The target is coenzyme PQQ synthesis protein D (PqqD) from Actinomycetes, or possibly one domain of it. The site spans a strand, the loop after it and the neighbouring helices, and the binder is an antibody Fv. Every structure here, and every rise or fall in affinity, is a computed estimate rather than a measurement.

Target: MMNFALAPEVSVTDTEHGTVLLDERTGRYWLLNGTGALALRALLDGTSPQGVVASLCQRFPDAGTAQVEQDVDNLLHALRTAKVAAS

Starting design: VH: EVQLVESGGGLVQPGGSLRLSCAASGFTFSDYWMNWVRQAPGKGLEWVGQIYSKDYSYTTHYAESVKGRFTISRDDSKNSLYLQMNSLKTEDTAVYYCARLSDGGYSFDYWGQGTTVTVSS VL: DIVMTQTPLSLSVTPGQPASISCKSSQSPWIEPPDFNINWVLQKPGQSPQRLIYEASNRDSGVPDRFSGSGSGTDFTLKISRVEAEDVGVYYCMQNLYPPTFGQGTKLEIK

Computed backbone of the complex, before any changes:
């Protein structure tokens, strides 16, 4: 499924120091750094994981493509493990 | 009482294949994400991979050391978890445990007794 | 991957004395694992692993209150207030937000 979504009880707050994901049901939260927030926003805008990798490699040309692919996959895994992703 | 029972371990030559099973009982197996964890002789625990529930499309994830060689599957109608291991290497020698991911999603709350895989010439 | 580093790797304790095991996690690159993502696993001699402490500080059912987990950020501790003979085994910390990783294990023995 190419459409990424947060679980309905999860809210997102952008701050100067990063992005906070809050599970409104439990009060638990997670902190994303600037790169993580860029990846999350792209996923929420409907960009495929491969498109996110391409965008990040363009923005950060010294990053290895394989490492960026792994980091995007790890982010998706973490969001799903935390049950903040809808599926 | 939650029970997880692994089977299918044995002796196999490098390059061979083996399929492990984990029979689950005492809980609604289809609701839970399931994991494989292994332990080489005299070594610590190493996560092998995970399979999600149906609601998450049975998505799988693997440790880099096994990616492309191992495949995790499940059959919810049989309350069973599987690990297909191909292109086995001597470093795959270990006791293999199945483990259930807790409802909170952060720990493995139940572990099986393990099944031993030995890869040697 | 998140590296979990345990100290000490081996611990020999006189019965009735306290024991303390340290677990340090590496930093997360994109999303920070919260403190409640840390848990402890015990493997007694000849047995399979079993959950001991979940969500950093909650004892699993049947775990005596002489066991306690604490910590925040990257530094976590498992304490046994009075070690008993049944406590022998290997203790692992682990995290499960990123692909799961375990510490190296701490072997507890009776002196």
């Amino acid at each position: 499924m190419m459409n990424f979504a947060l679980a309905p009880e999860v809210s997102v707050t952008d701050t100067e120091h990063g992005t906070v994901l809050l599970d409104e049901r439990t009060g638990r939260y997670w902190l994303l750094n600037g790169t993580g927030a860029l990846a999350l926003r792209a996923l929420l805008d409907g960009t495929s994981p491969q498109g996110v990798v391409a965008s990040l490699c363009q923005r950060f040309p010294d990053a290895g493509t394989a490492q960026v692919e792994q980091d995007v996959d790890n982010l998706l895994h973490a969001l799903r493990t935390a049950k903040v992703a809808a599926s | 009482e939650v029970q997880l029972v692994e089977s299918g371990g044995g002796l196999v030559q490098p390059g061979g294949s083996l399929r492990l099973s984990c029979a689950a009982s005492g809980f609604t197996f289809s609701d839970y994400w399931m994991n494989w964890v292994r332990q080489a002789p005299g070594k610590g625990l190493e996560w092998v991979g995970q399979i999600y529930s149906k609601d998450y499309s049975y998505t799988t994830h693997y440790a880099e050391s096994v990616k492309g060689r191992f495949t995790i599957s499940r059959d919810d109608s049989k309350n069973s978890l599987y690990l297909q291991m191909n292109s086995l290497k001597t470093e795959d020698t270990a006791v293999y445990y199945c483990a259930r991911l807790s409802d909170g999603g952060y720990s493995f709350d139940y572990w099986g007794q393990g099944t031993t895989v030995t890869v040697s010439s | 991957d998140i590296v979990m580093t345990q100290t000490p790797l081996s611990l020999s304790v006189t019965p009735g004395q306290p024991a303390s095991i340290s677990c340090k996690s590496s930093q997360s690159p994109w999303i920070e694992p919260p403190d409640f993502n840390i848990n402890w696993v015990l493997q007694k001699p000849g047995q399979s692993p079993q959950r001991l402490i979940y969500e950093a500080s909650n004892r699993d059912s049947g775990v005596p209150d002489r066991f306690s987990g604490s910590g925040s950020g990257t530094d976590f501790t498992l304490k046994i207030s009075r070690v008993e003979a049944e406590d022998v085994g290997v203790y692992y910390c682990m995290q499960n937000l990123y692909p799961p990783t375990f510490g190296q294990g701490t072997k507890l023995e009776i002196k």

Numbering runs sequentially along each chain, not by an antibody scheme. At the start, light Trp30 in CDR-L1 nestles among target Thr35, Gly36, Ala39, Leu56, Asp71, Val72 and Leu75, while its loop pairs backbone to backbone with target Leu31 and Asn33. CDR-L3 and the heavy chain meet the helix carrying target Asn74 to Ala82. Each round modifies the incumbent, the best design so far.

Round 1 changes heavy tyrosine 106 to arginine and light tyrosine 98 to glutamine, and predicted affinity decreases sharply. In the incumbent, heavy Tyr106 grazes target Arg28, Trp30 and Ala82, and light Tyr98 rests on target Asn74. The variant cannot be placed reliably, so repulsion between the arginines is only a guess.

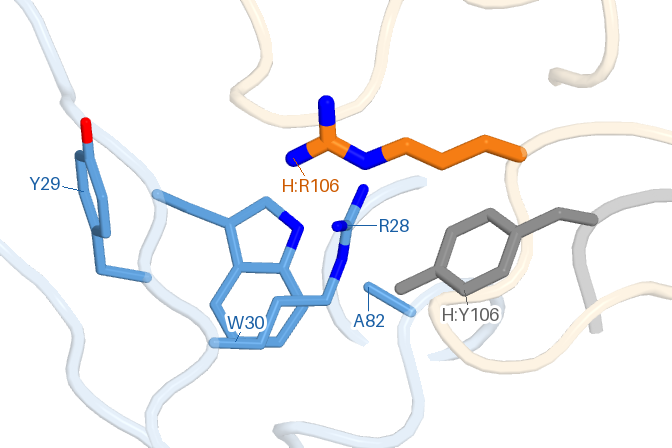
Heavy tyrosine 106 to arginine, with the old side chain gray, the new one orange, and target Arg28, Trp30 and Ala82 blue. Each close-up shows one of several predicted models, with close polar atoms joined by dashes; the text goes by what most predictions agree on, which may be fewer bonds.

Round 2 takes heavy tyrosine 56 to valine, light leucine 97 to methionine and light tyrosine 98 to histidine, giving a far poorer predicted binder. The original residues touch target Ser87, the Trp30/Ala78/Ala82 patch and Asn74, respectively. No dependable complex emerges to show which replacement hurts.

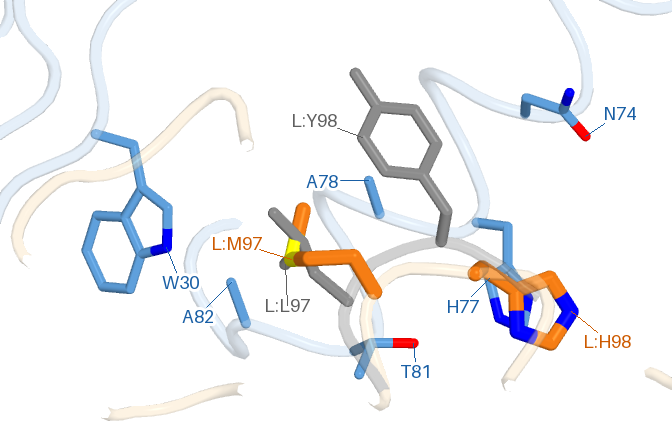
Light leucine 97 to methionine and tyrosine 98 to histidine, overlaid on the earlier pose near target Trp30, Asn74 and Ala78.

In round 3, changing heavy tyrosine 52 to leucine, light phenylalanine 36 to glutamine and light asparagine 96 to serine is expected to reduce affinity. Heavy Leu52 still meets target Arg80, and light Ser96 still skims target Thr81. Light Gln36 keeps target Arg28 but loses target Trp30, so the missing aromatic packing is a plausible cause.

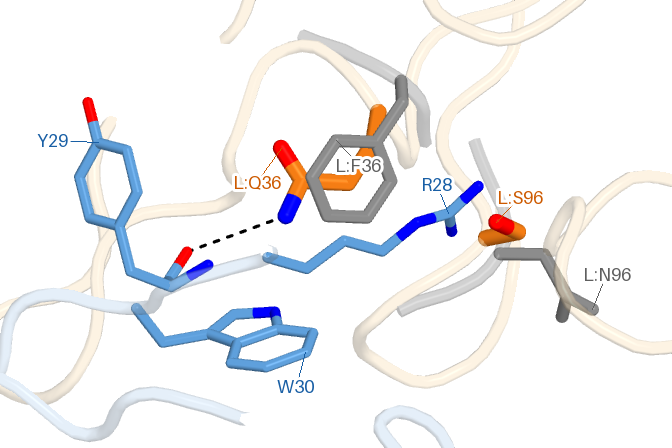
Light phenylalanine 36 to glutamine and asparagine 96 to serine, with target Arg28, Tyr29 and Trp30.

Round 4 changes heavy tyrosine 56 to leucine, heavy glycine 104 to serine and light proline 99 to tyrosine, and predicted affinity increases. The proline lay against target Asn74 and His77; the tyrosine reaches target Asp73 and His77, packing and hydrogen bonding with each. Light Asn96 also gains hydrogen bonds to that histidine, though heavy His61 loses its packing there. Heavy Leu56 stays on target Ser87 and heavy Ser104 only brushes the target. The new ring looks the likeliest contributor, but it is not tested alone here. All three changes carry forward.

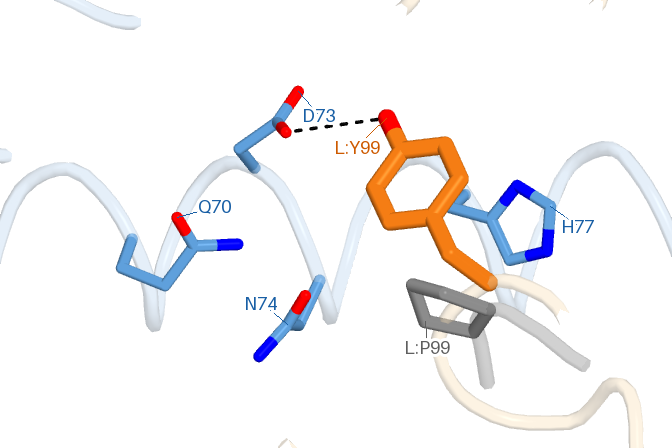
Light proline 99 to tyrosine, with target Asp73, Asn74 and His77.

Round 5, light glutamate 32 to lysine with light tyrosine 98 to asparagine, yields a much poorer predicted binder. Light Glu32 pairs with the backbone of target Leu31, and light Tyr98 covers target Asn74 and Ala78. Either charge reversal or loss of the ring could matter, but the variant's placement is too uncertain to tell.

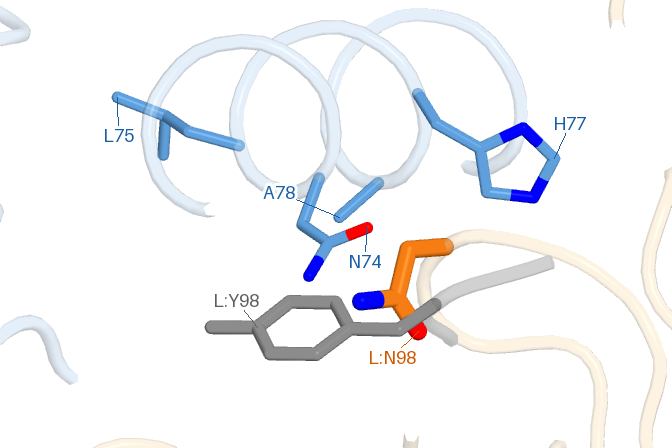
Light tyrosine 98 to asparagine, overlaid on the earlier pose near target Asn74, His77 and Ala78.

With light isoleucine 31 to methionine and light proline 34 to isoleucine in round 6, predicted affinity decreases steeply. Both original residues lean on target Trp30, and the isoleucine also reaches target Leu75. There is no trustworthy new pose, but a branched side chain and a rigid proline may help hold CDR-L1 in shape.

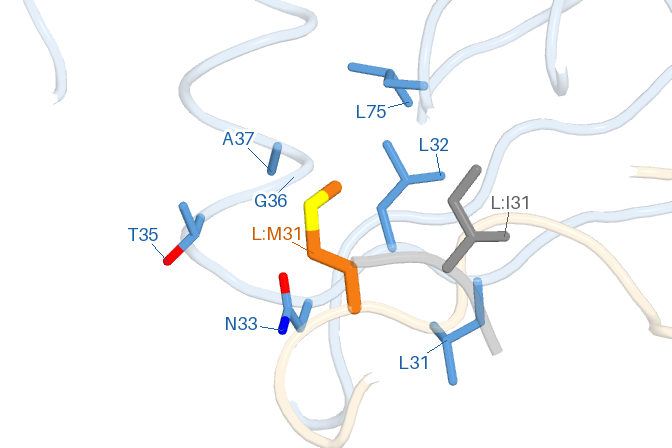
Light isoleucine 31 to methionine, overlaid on the earlier pose near target Leu32 and Leu75.

Round 7 changes only light isoleucine 31 to tryptophan, which is expected to reduce affinity greatly. No reliable complex is found. The bulky indole probably does not fit where isoleucine sits, between target Trp30 and Leu75.

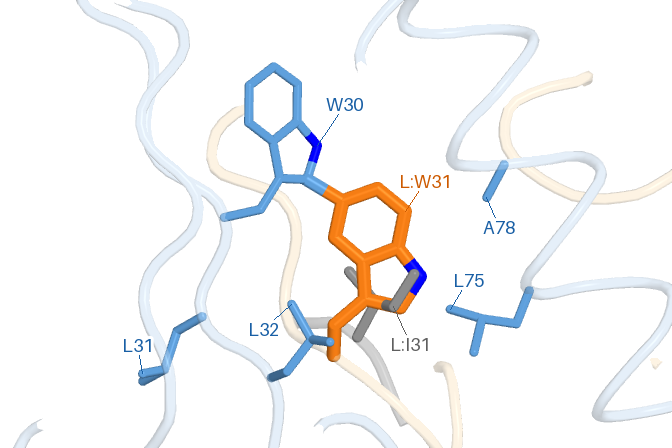
Light isoleucine 31 to tryptophan, with target Trp30, Leu32 and Leu75.

Round 8 combines heavy glycine 105 to glutamine, light proline 29 to threonine and light phenylalanine 36 to glutamine, and the result is a poorer predicted binder. Heavy Gln105 finds no stable partner, and light Thr29 preserves the backbone hydrogen bond to target Asn33. Light Gln36 again gives up target Trp30, which also loses a hydrogen bond from heavy Tyr106. The echo of round 3 suggests that the phenylalanine matters.

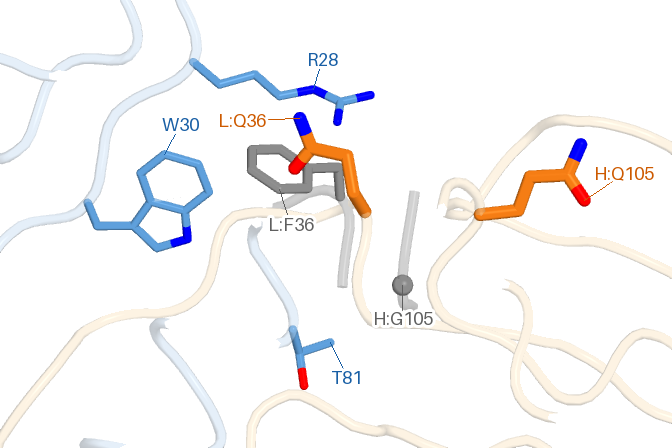
Light phenylalanine 36 to glutamine and heavy glycine 105 to glutamine, with target Arg28, Trp30 and Thr81.

Round 9 changes light tryptophan 30 to asparagine, light asparagine 96 to serine and light leucine 97 to threonine; predicted affinity decreases sharply. The latter two positions had contacted target His77 and Ala78, and the variant has no dependable pose. A small polar asparagine presumably cannot fill the largely hydrophobic pocket that light Trp30 occupies, though the other changes may share the blame.

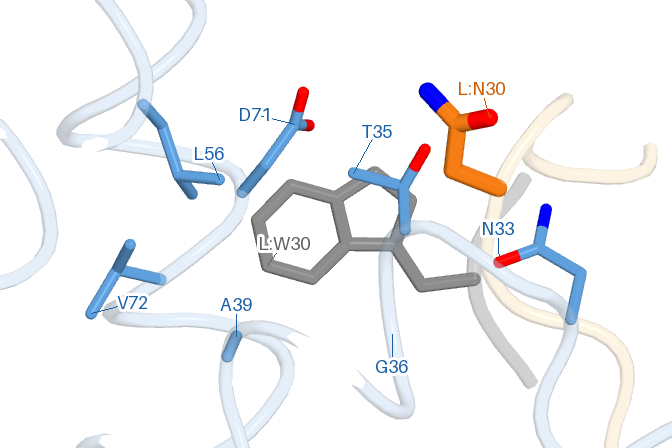
Light tryptophan 30 to asparagine, overlaid on the earlier pose among target Gly36, Ala39, Leu56 and Val72.

Round 10 changes only heavy tyrosine 52 to glutamate, which is expected to enhance affinity. Packing against target Arg80 becomes a salt bridge. Meanwhile target His77 trades its hydrogen bonds with light Asn96 for contacts with heavy Gln50, heavy His61 and the light Tyr98 backbone. A carboxylate seems to suit this arginine and histidine patch, and it joins the incumbent.

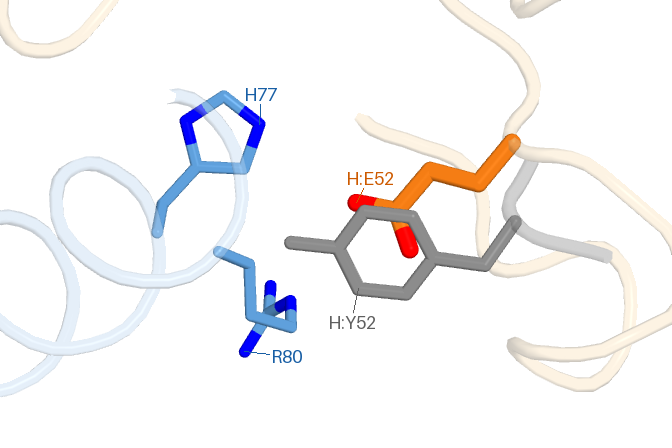
Heavy tyrosine 52 to glutamate, with target His77 and Arg80.

Round 11, heavy tryptophan 33 to tyrosine with heavy serine 102 to aspartate, gives a better predicted binder. The smaller ring keeps target Thr81 but leaves target Arg80, and heavy position 102 has no lasting contact before or after. Heavy Tyr106 gains packing against target Ala82, while heavy Glu52 loses its salt bridge and hydrogen bonds to target His77. These contacts do not clearly explain the gain. Both changes are kept.

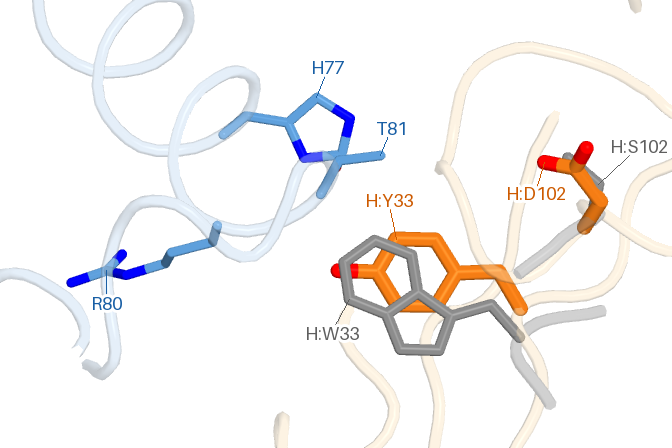
Heavy tryptophan 33 to tyrosine and serine 102 to aspartate, with target His77, Arg80 and Thr81.

Round 12 takes heavy tyrosine 33 to tryptophan, light tyrosine 98 to phenylalanine and light tyrosine 99 to proline, and predicted affinity decreases greatly. Heavy Trp33 and light Phe98 both lie against the helix, but the latter lacks its predecessor's backbone hydrogen bond to target His77. Light Pro99 leaves that histidine altogether, which may be the larger cost.

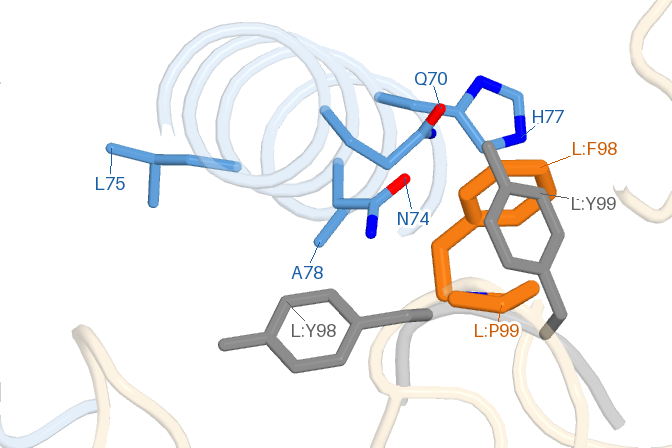
Light tyrosine 98 to phenylalanine and tyrosine 99 to proline, with target Asn74, His77 and Ala78.

In round 13, heavy glutamate 52 to histidine, heavy tyrosine 106 to isoleucine and light isoleucine 31 to leucine make a far poorer predicted binder. Heavy His52 bonds to target Thr81 instead of His77, and heavy Ile106 loses both the hydrogen bond to target Trp30 and the packing against target Ala82. Light Leu31 retains target Leu32 and Leu75, so suspicion falls more on the heavy changes.

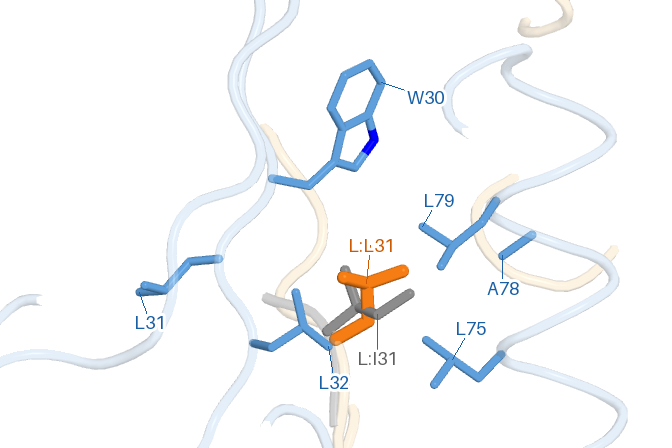
Light isoleucine 31 to leucine, with target Trp30, Leu32 and Leu75.

Round 14 pairs heavy tyrosine 33 to asparagine with heavy glutamate 52 to leucine and is expected to reduce affinity substantially. The short asparagine hardly reaches target Thr81, and leucine touches target His77 but cannot replace the carboxylate's hydrogen bond. The bond from the heavy Asp103 backbone to target Lys83 also disappears, suggesting a looser hold on this end of the helix.

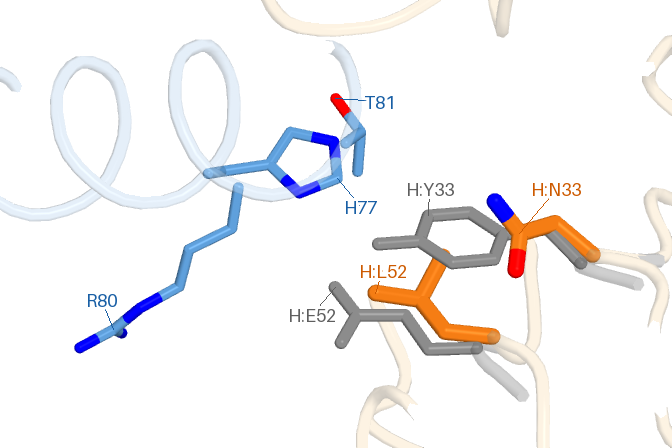
Heavy glutamate 52 to leucine and tyrosine 33 to asparagine, with target His77, Arg80 and Thr81.

Round 15 changes light glutamate 55 to glutamine, light tyrosine 98 to arginine and light tyrosine 99 to leucine, and predicted affinity decreases steeply. This removes the charge that pairs with target Arg28, along with the rings covering target Asn74, His77 and Ala78. The variant cannot be positioned with confidence, and any of these losses could be responsible.

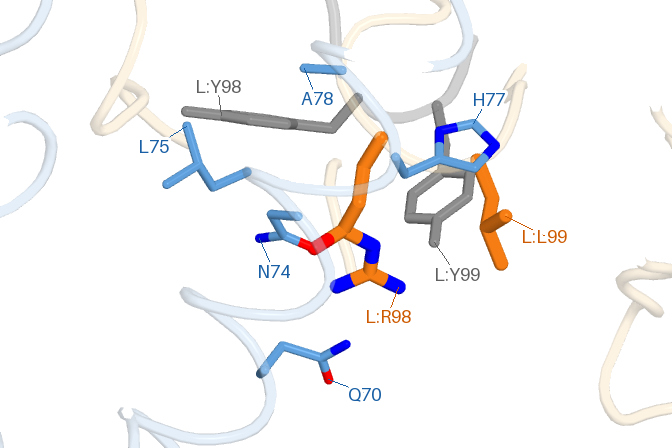
Light tyrosine 98 to arginine and tyrosine 99 to leucine, with target Asn74, His77 and Ala78.

Round 16, light tyrosine 99 to threonine alone, gives a poorer predicted binder. Threonine only grazes target His77, which also loses its hydrogen bonds from heavy Gln50 and Glu52. New heavy-chain contacts with target Arg80, Thr81 and Lys83 apparently do not compensate. The ring may both cover the histidine and steady it for its polar partners.

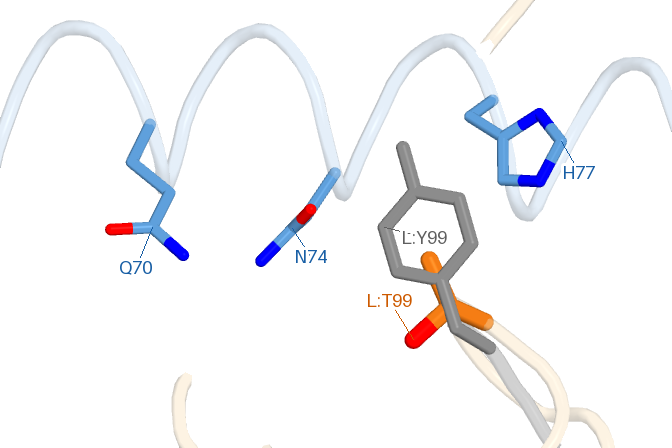
Light tyrosine 99 to threonine, with target Gln70, Asn74 and His77.

The best design overall is the incumbent from round 11, a far better predicted binder than the start, with a confidently modelled interface. It carries heavy Tyr33, Glu52, Leu56, Asp102 and Ser104, plus light Tyr99.

Final design: VH: EVQLVESGGGLVQPGGSLRLSCAASGFTFSDYYMNWVRQAPGKGLEWVGQIESKDLSYTTHYAESVKGRFTISRDDSKNSLYLQMNSLKTEDTAVYYCARLDDSGYSFDYWGQGTTVTVSS VL: DIVMTQTPLSLSVTPGQPASISCKSSQSPWIEPPDFNINWVLQKPGQSPQRLIYEASNRDSGVPDRFSGSGSGTDFTLKISRVEAEDVGVYYCMQNLYYPTFGQGTKLEIK

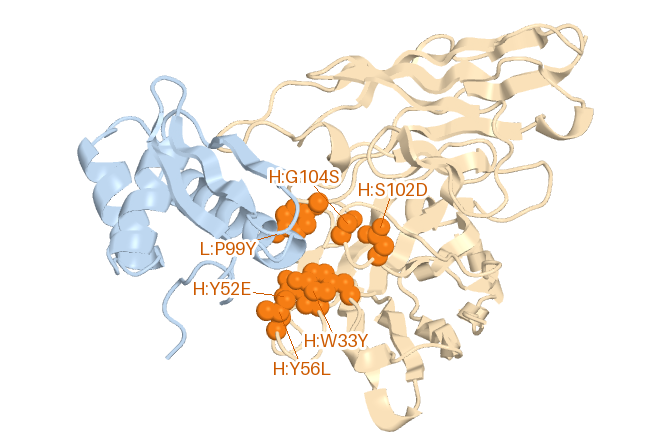
The whole final complex, with the target pale blue, the binder pale orange and side chains that differ from the start as orange spheres.

For this target, the predictions favor a hydrophobic CDR-L1 paired with the target's backbone: light Trp30 in the pocket, a modest aliphatic side chain such as light Ile31 beside it, and light Pro34 and Phe36 against target Trp30. Nearby, light Glu55 answers the charge of target Arg28. Along the helix, they favor surrounding target His77 with the rings of light Tyr98 and Tyr99 and the polar heavy Gln50, Glu52 and His61, with heavy Tyr33 and Tyr106 covering target Thr81 and Ala82.

The cleanest evidence, from single changes, favors glutamate over tyrosine at heavy 52, tyrosine over threonine at light 99, and avoiding tryptophan at light 31. The combined changes also argue, less directly, against trading the remaining interface aromatics for small, polar or positively charged residues.